Researcher: We have a target enzyme and a 64-residue minibinder to improve against it. The target is a methylated-DNA--[protein]-cysteine S-methyltransferase from Idiomarinaceae, a repair protein that moves alkyl groups from damaged DNA onto one of its own cysteines.

Target sequence: MYHLEFDTPLGHMVAMANEAHLTGLYYKDQKNVPDLSQSVVNHKHPVLVQTQSQLEEYFAGSRQKFSLPLRVKTTEFQQQVLSTLTKVRPGETLSYKCIAERIGRPKSVRAVANAVARNPFIIVIPCHRVIGIKGELRGFSAGVHRKRALINREQKLRGE
Starting binder: MKFTKEEIEEAMRILRKVQKQHLKFVREENGKNGEVYFMPEPYKPELLKEDAIKYLEMVRRLEQ

Co-folded model of the target and the binder:
Amino acid sequence: MYHLEFDTPLGHMVAMANEAHLTGLYYKDQKNVPDLSQSVVNHKHPVLVQTQSQLEEYFAGSRQKFSLPLRVKTTEFQQQVLSTLTKVRPGETLSYKCIAERIGRPKSVRAVANAVARNPFIIVIPCHRVIGIKGELRGFSAGVHRKRALINREQKLRGE
Amino acid sequence: MKFTKEEIEEAMRILRKVQKQHLKFVREENGKNGEVYFMPEPYKPELLKEDAIKYLEMVRRLEQ
């Protein structure tokens, strides 16, 4: 397991990878960050370097979509929630209830919220684009201030 | 340009190796023991000379 740390305009991040795939991307001070004690820093790892490069482009405004090899073991429920998130475009938002409906589990809104909060790929899999049905931000593993900043930034770049 | 043709070609080989490994997992089904993975649609970037240059620039920057 390998990792790389770097700064962004919204704070300090860590990216984690195996030999061929990104396995985690987090703000260092957010909830649910994996233990790094068994991970080695690798400044030449192609996936980690690409992740930092694409995030720099995203924050500079020249990139809206990420092209990274993602792979992480999940439950079937988590996989369905994350897959639904991949379809939410920059400048768009989606409610927790809508996600529950789309995955065929309309009564599972609280479980959906938990799965969104445990997203292992912050920004790249856009959990920041999920809001309450009344437009409330609710929560965010990396803090509501970052969620607000990411949503506002993406809406501004869409030019609407 | 700050990189030789040989450096760019080696970076291209490194990046293609990652892509090949990813595609192998997609083709050979990685859930064979009943395990479930989140691995969205196959990573299939068109690798350009510019991608290799970006990689080399980032590596050099990180090494100082």

Where does the binder sit?

Modeller: On a mixed surface. The target offers greasy residues (P46, V49, L68, P69, L70), basic ones (H21, K44, R71, K73) and acidic ones (E56, E57, E76). The binder's first helix lies near H21 and P46, its short strand (V36 to F38) pairs with the target strand around R71 to T74, its loop from M39 to Y43 runs along S67 to L70, and its second helix covers K44 to E57. Structures and outcomes alike are computed, not measured: each verdict on binding reflects how a structure prediction model scored the interface.

Researcher: Trial 1 is I14L+Y55L. Binder I14, on helix 1, rests against target P46. Y55, on helix 2, hydrogen-bonds to the backbone of K44 and covers P46 and V49. What happens?

Modeller: The pair is predicted to be badly damaging, so the starting design remains the incumbent. The model doesn't settle on a dependable pose, so the new contacts can't be read. One candidate reason is that leucine at 55 has no polar group to bond with K44, but two mutations changed together.

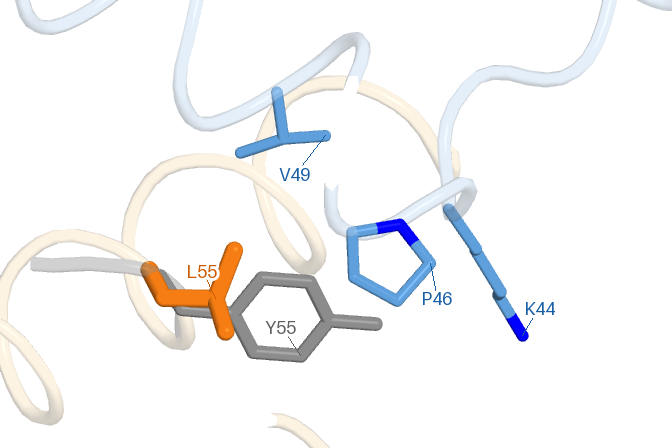
Close-up of Y55L laid onto the earlier design's pose, with the old side chain gray, the new one orange and the target's K44, P46 and V49 blue. In every panel, a dashed line is a polar contact in that particular model; only those that persist from model to model count as bonds in the text.

Researcher: Trial 2 is Q19Y+K49E, one mutation on each helix. Neither old residue has a steady contact with the target.

Modeller: This double mutant is superior by the score and becomes the incumbent. Yet Y19 and E49 don't touch the target steadily either, and the only change nearby is that binder H22 loses its contact with P69. The contacts don't explain the gain.

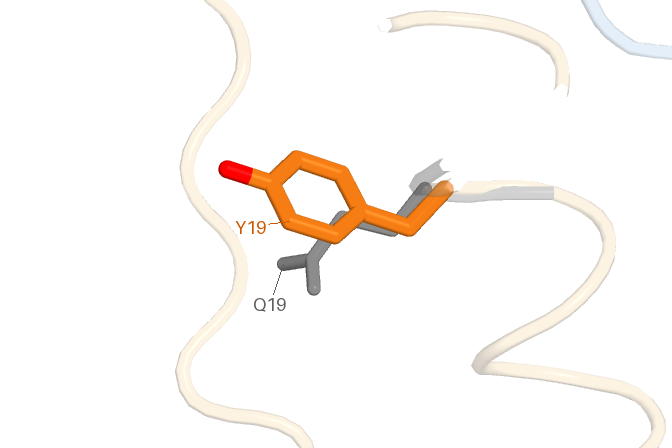
Close-up of Q19Y, old side chain gray and new one orange, with no target residue close enough to be drawn.

Researcher: Trial 3 is Y43V. In the loop, Y43 hydrogen-bonds to target Q50 and lies over S67, L68 and P69.

Modeller: Y43V is predicted to weaken binding, and the incumbent stays. V43 keeps only a hydrogen bond from its backbone to S67. Elsewhere, L15 reaches Q50 and V59 reaches V49, without making up the difference. Valine is probably too small, and has no hydroxyl, to replace what tyrosine does here.

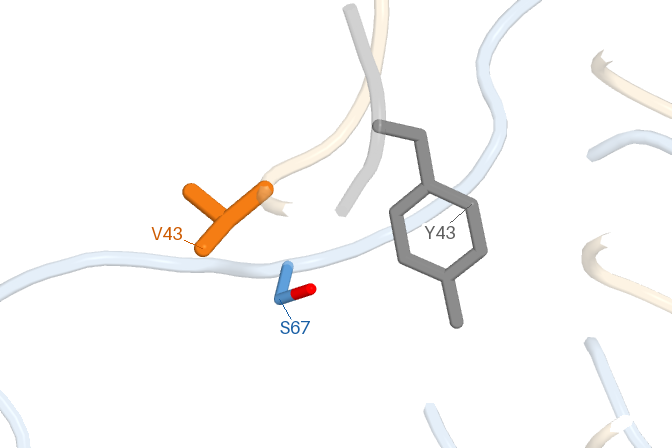
Close-up of Y43V, with the old binder laid onto the new pose and the target's S67 drawn.

Researcher: Trial 4 is M39F+R61H. M39, in the loop, only brushes H21 and L70. R61, on helix 2, forms a salt bridge with E56.

Modeller: Inferior by the score, so it isn't carried forward. F39 grazes L70 alone, and H61 has no steady partner. The strand pairing also slips: G34 now bonds to T74 and V36 to V72, while E35 trades K73 for R71. Loss of the arginine's charge pairing is a likely contributor, though this trial can't separate the two mutations.

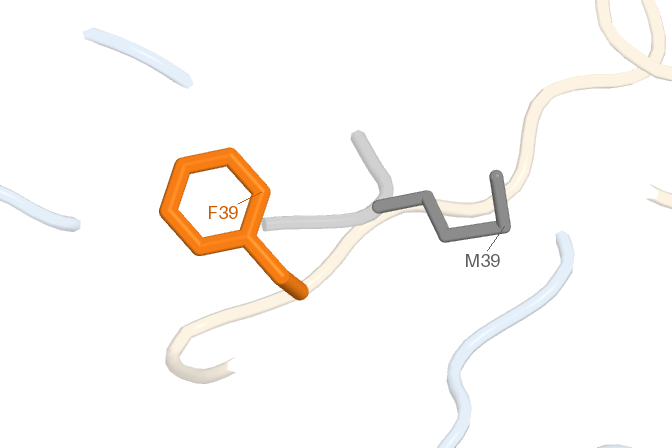
Close-up of M39F, with the old binder laid onto the new pose and no target residue close enough to be drawn.

Researcher: Trial 5 is Y43L+Y55W. Y43 has its bond to Q50 and its cover over S67, L68 and P69; Y55 has its bond to the K44 backbone and its contacts with K44, P46 and V49.

Modeller: Predicted binding drops sharply, and the incumbent holds. W55 keeps the hydrogen bond to K44's backbone and still meets P46 and V49, whereas L43 is left with a marginal contact to S67. The visible loss is thus mostly at 43, where leucine lacks both ring and hydroxyl, but W55 can't be cleared.

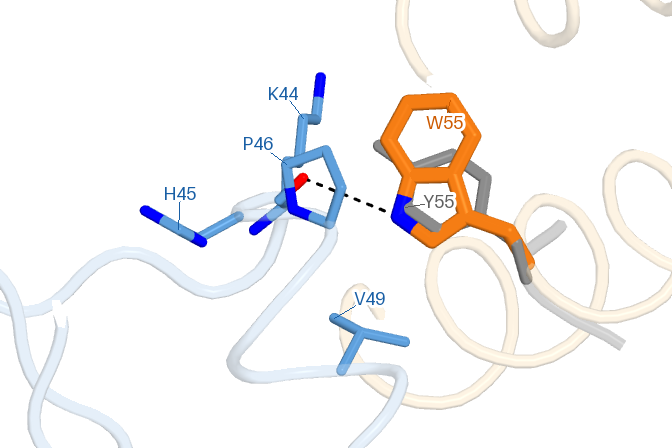
Close-up of Y55W, with the target's K44, H45, P46 and V49 drawn.

Researcher: Trial 6 is Y43N+M58L. Y43 has the same contacts as before, and M58, on helix 2, sits against V49, Q52 and S53.

Modeller: The pair is predicted to be damaging and is dropped. N43 has no steady contact, L58 retains only S53, and the strand pairing slips much as it did with M39F+R61H. Asparagine is polar but has no aromatic ring to lay over L68 and P69, which may be part of the cost; the share due to M58L is unclear.

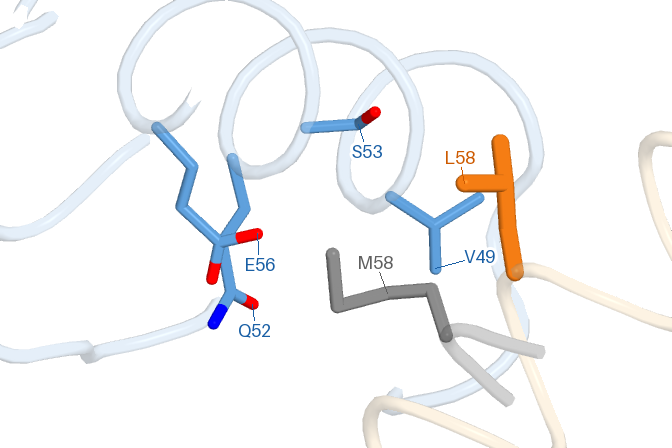
Close-up of M58L, with the target's V49, Q52, S53 and E56 drawn.

Researcher: Trial 7 takes I14L alone. I14 touches P46.

Modeller: It is predicted to be tolerated, with no real change, so the incumbent stays. L14 still touches P46, as expected from two greasy side chains of equal size. That shifts suspicion for the first trial's collapse toward Y55L, although the background has changed since then.

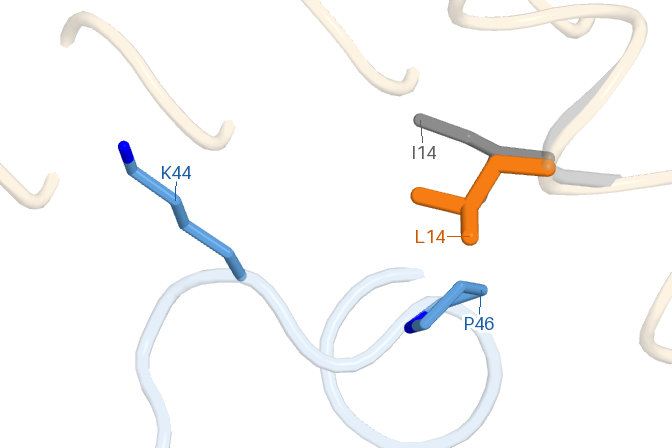
Close-up of I14L, with the target's K44 and P46 drawn.

Researcher: Trial 8 isolates R61H. R61 holds E56 through a salt bridge.

Modeller: On its own, R61H is predicted to weaken binding, and the incumbent is kept. H61 finds no steady partner, and F38 loses its contact with V72. Histidine is shorter than arginine and mostly uncharged at neutral pH, so it is a poor substitute opposite an acid.

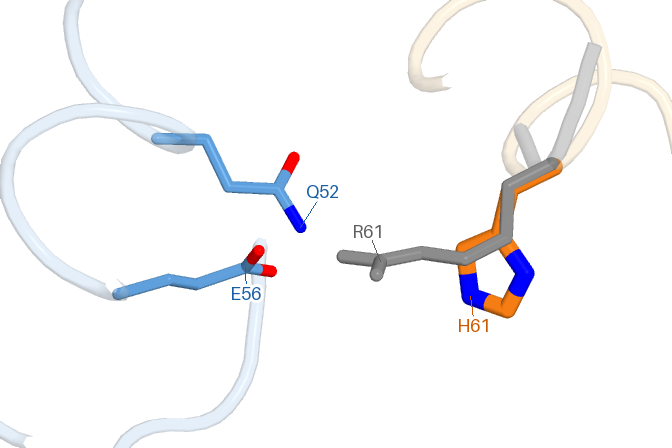
Close-up of R61H, with the target's Q52 and E56 drawn.

Researcher: Trial 9 is F25W. F25, on helix 1, lies against H21 and R71.

Modeller: The score hardly moves, and the incumbent stays. W25 meets the same two residues, so one aromatic ring seems to serve as well as another.

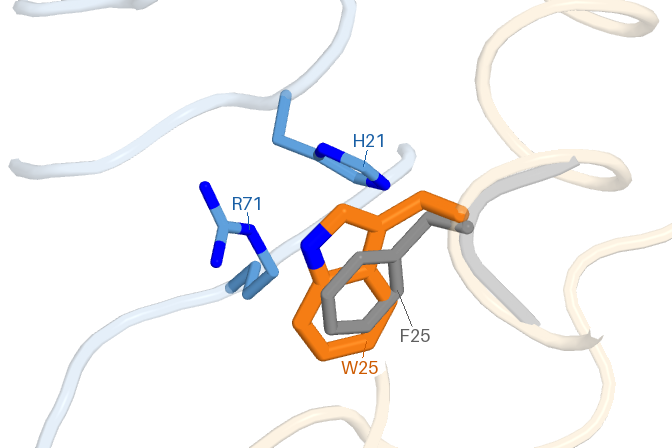
Close-up of F25W, with the target's H21 and R71 drawn.

Researcher: Trial 10 is V36N+E63D. V36 pairs backbone to backbone with T74, and its side chain touches T75, E76 and Q79. E63, on helix 2, forms a salt bridge with K44.

Modeller: Inferior by the score, so the incumbent is unchanged. N36 keeps the backbone pairing but loses the side-chain contacts, D63 only skims H43 and K44, and Y37 gains a backbone hydrogen bond to Q79. Aspartate is one carbon shorter than glutamate, which may cost it the salt bridge, but the trial doesn't say which mutation hurts.

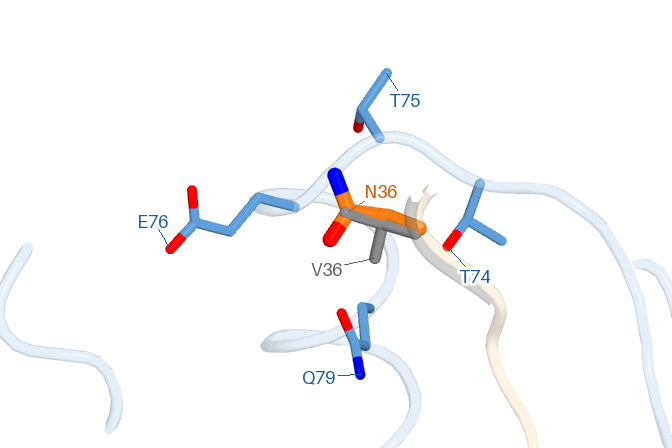
Close-up of V36N, with the target's T74, T75, E76 and Q79 drawn.

Researcher: Trial 11 is Y37F. Y37, on the strand, hydrogen-bonds to R71 and lies along R71, V72 and K73.

Modeller: It is predicted to be tolerated, about level with the incumbent, which stays. F37 gives up the hydrogen bond but covers the same three residues, so the ring appears to matter more than the hydroxyl here.

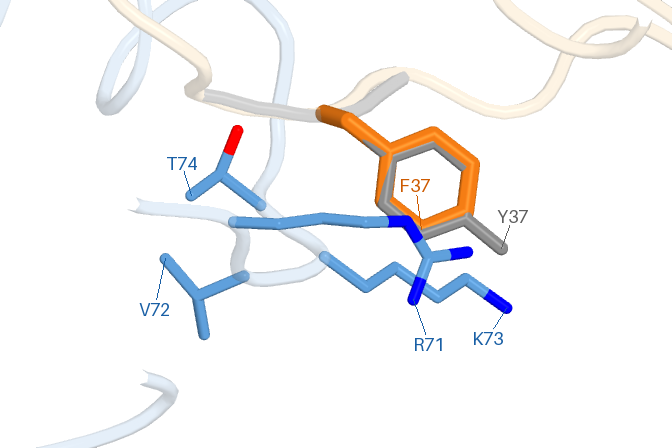
Close-up of Y37F, with the target's R71, V72, K73 and T74 drawn.

Researcher: Trial 12 makes the same swap at the loop tyrosine: Y43F. Y43 bonds to Q50 and covers S67, L68 and P69.

Modeller: Here the swap is predicted to be damaging, and the incumbent survives. F43 still covers S67, L68 and P69; what disappears is the bond to Q50. Since only the hydroxyl was removed, it probably earns its place at 43.

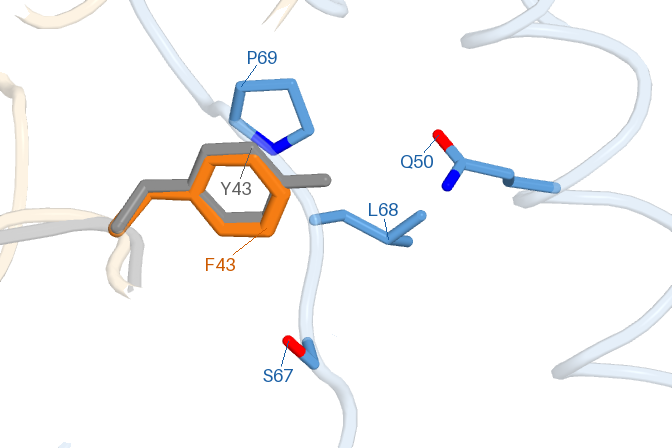
Close-up of Y43F, with the target's Q50, S67, L68 and P69 drawn.

Researcher: Trial 13 is F25E+M58L. F25 touches H21 and R71; M58 touches V49, Q52 and S53.

Modeller: No meaningful change by the score, so the incumbent stays. E25 hydrogen-bonds to H21 and forms a salt bridge with R71, a sensible match of acid to base, and L58 keeps all three of its predecessor's contacts. M58L therefore looks a less likely culprit for the loss seen with Y43N.

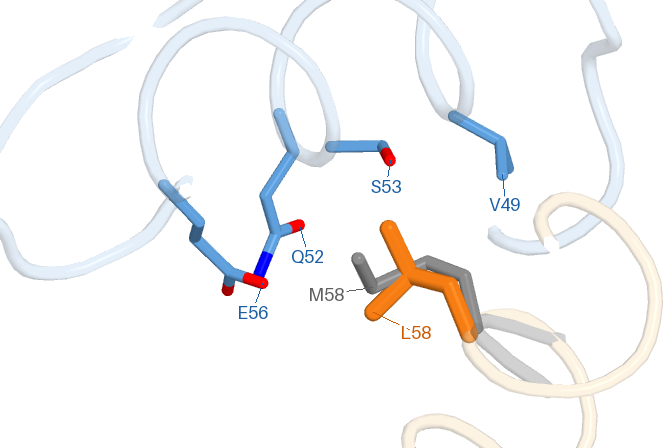
Close-up of M58L, with the target's V49, Q52, S53 and E56 drawn.

Researcher: Trial 14 is V36G+L47H. V36 pairs with T74 and touches T75, E76 and Q79; L47, in a loop, has no steady contact.

Modeller: The pair is predicted to be tolerated, and the incumbent stays. G36 keeps the backbone pairing without any side chain, and H47 still touches nothing steadily. The backbone bond may be what counts at 36, unless L47H offsets a loss.

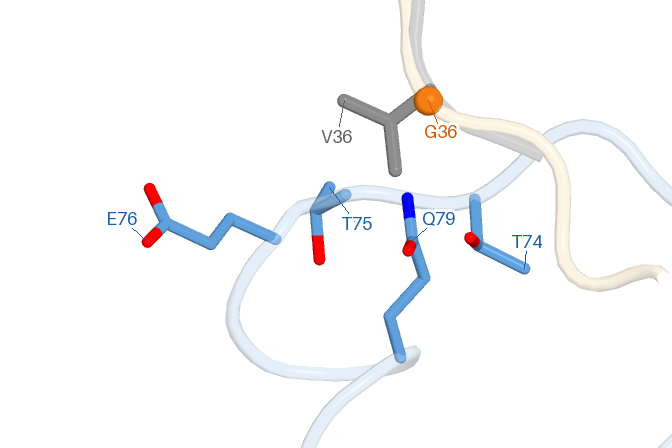
Close-up of V36G, with the target's T74, T75, E76 and Q79 drawn.

Researcher: Trial 15 is L62F. L62, on helix 2, sits against L4 and H43.

Modeller: It scores about even, so the incumbent remains. F62 meets the same residues; this greasy spot seems to accept a larger side chain without rewarding it.

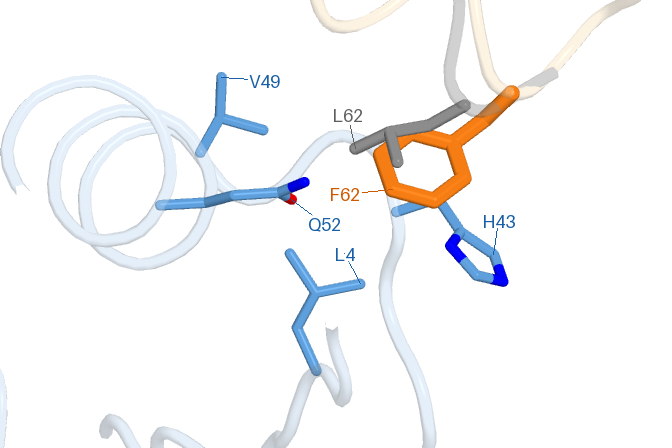
Close-up of L62F, with the target's L4, H43, V49 and Q52 drawn.

Researcher: Trial 16 is F25D+P42I. F25 touches H21 and R71, while P42, in the loop, has no steady contact.

Modeller: Together they are predicted to strengthen binding, and the double mutant becomes the incumbent. D25 hydrogen-bonds to H21 but no longer meets R71. I42 now rests on L70, a plausible greasy match. K44 of the binder also gains a backbone hydrogen bond to S67, and H22 regains P69, while F38 loses T86. The credit can't be divided.

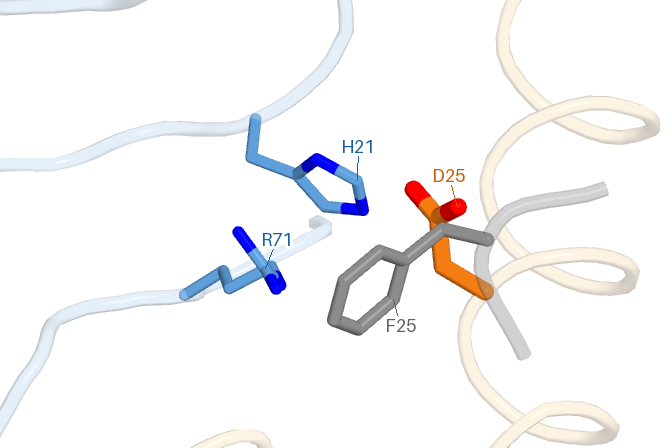
Close-up of F25D, with the target's H21 and R71 drawn.

Researcher: Trial 17 is P40V. P40, in the loop, leans on L70.

Modeller: P40V is predicted to be advantageous and replaces the incumbent, even though V40 itself has no steady contact. The strand pairing changes instead: E35 now bonds to T74 and Y37 to V72, backbone to backbone, in place of V36 to T74. E35 loses its salt bridge with K73, and H22 loses P69. Proline is rigid, so removing it may let the strand settle into this arrangement.

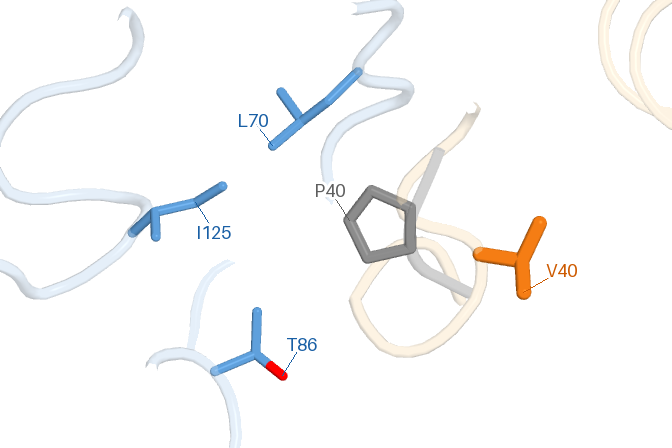
Close-up of P40V, with the target's L70, T86 and I125 drawn.

Researcher: Trial 18 is E41S+Y43F. E41 hydrogen-bonds to S83 and T86, and Y43 now covers S67, L68 and P69 without the bond to Q50.

Modeller: Far inferior by the score, so the incumbent stays. S41 has no steady contact, F43 just reaches S67, and I42 loses L68, L70 and T86. Serine is probably too short to do glutamate's job, but the loss belongs to the pair.

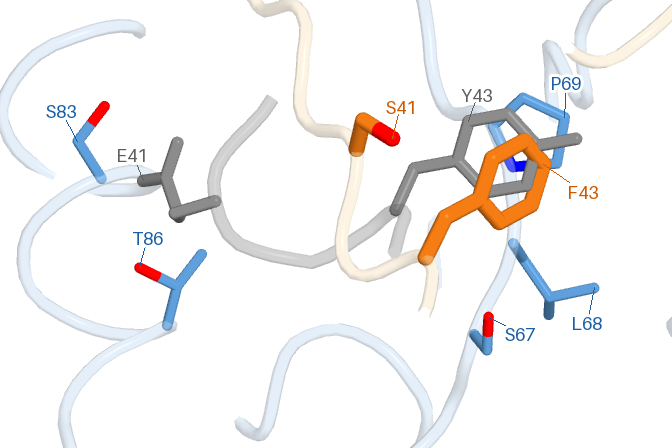
Close-up of Y43F and E41S, with the target's S67, L68, P69, S83 and T86 drawn.

Researcher: Trial 19 is E63Q. E63 forms the salt bridge with K44.

Modeller: Binding is predicted to weaken greatly, and the incumbent stands. Q63 scarcely meets K44, the whole pose shifts, and the strand loses its pairings from E35 to T74 and from Y37 to V72. Glutamine is nearly the same size as glutamate but uncharged, so the missing charge is the likely trigger.

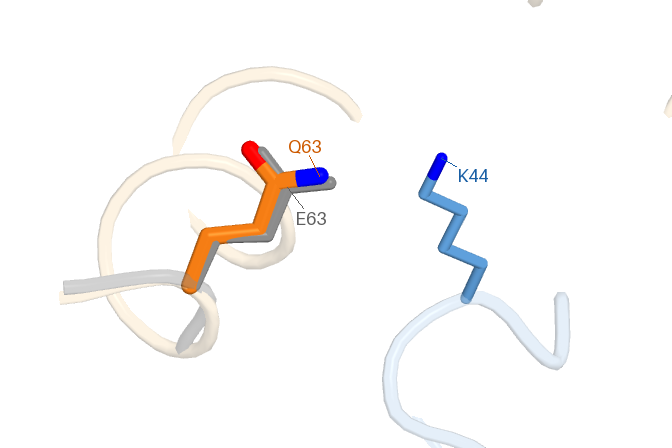
Close-up of E63Q, with the target's K44 drawn.

Researcher: Which design ends up best, then?

Modeller: The one carrying Q19Y+K49E+F25D+P42I+P40V. It is predicted to bind far better than the start, with a confidently modelled interface.

Final binder: MKFTKEEIEEAMRILRKVYKQHLKDVREENGKNGEVYFMVEIYKPELLEEDAIKYLEMVRRLEQ

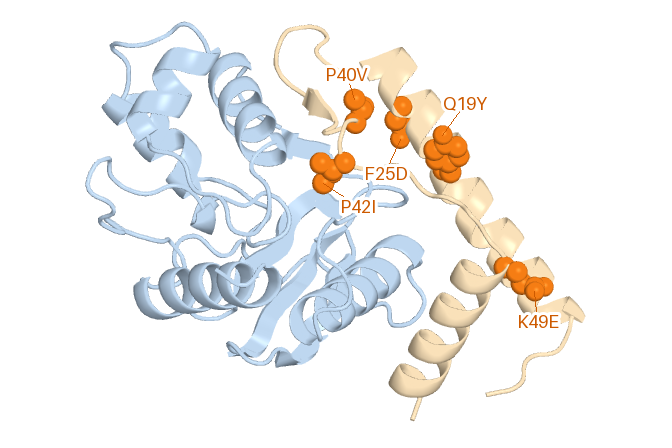
The whole final complex, target pale blue and binder pale orange, with the side chains that differ from the start as orange spheres.

Researcher: What does this target want from a binder?

Modeller: The predictions favor a few well-matched positions. At 43, keep tyrosine over S67, L68 and P69: valine and phenylalanine each lose alone, and leucine and asparagine lose in pairs. At 55, tyrosine looks valuable beside K44, P46 and V49, though both replacements were tested only in company.

Charge matters on helix 2. Arginine at 61 suits E56, and histidine fails there. Glutamate at 63 suits K44: losing the charge is very costly, and shortening to aspartate is suspect. Glutamate at 41, near S83 and T86, also seems worth keeping, on evidence from one double mutant.

Other places are forgiving. Greasy side chains interchange at 14 and 62, and apparently at 58; at 37, phenylalanine does as well as tyrosine. Position 25, beside H21, accepts aromatic or acidic residues, and aspartate there belongs to a winning pair with isoleucine at 42. At 36, the side chain may matter little.

Avoid proline at 40, where valine scores better, apparently by changing how the strand pairs. And keep Q19Y+K49E as a reminder that some predicted gains have no explanation in the contacts.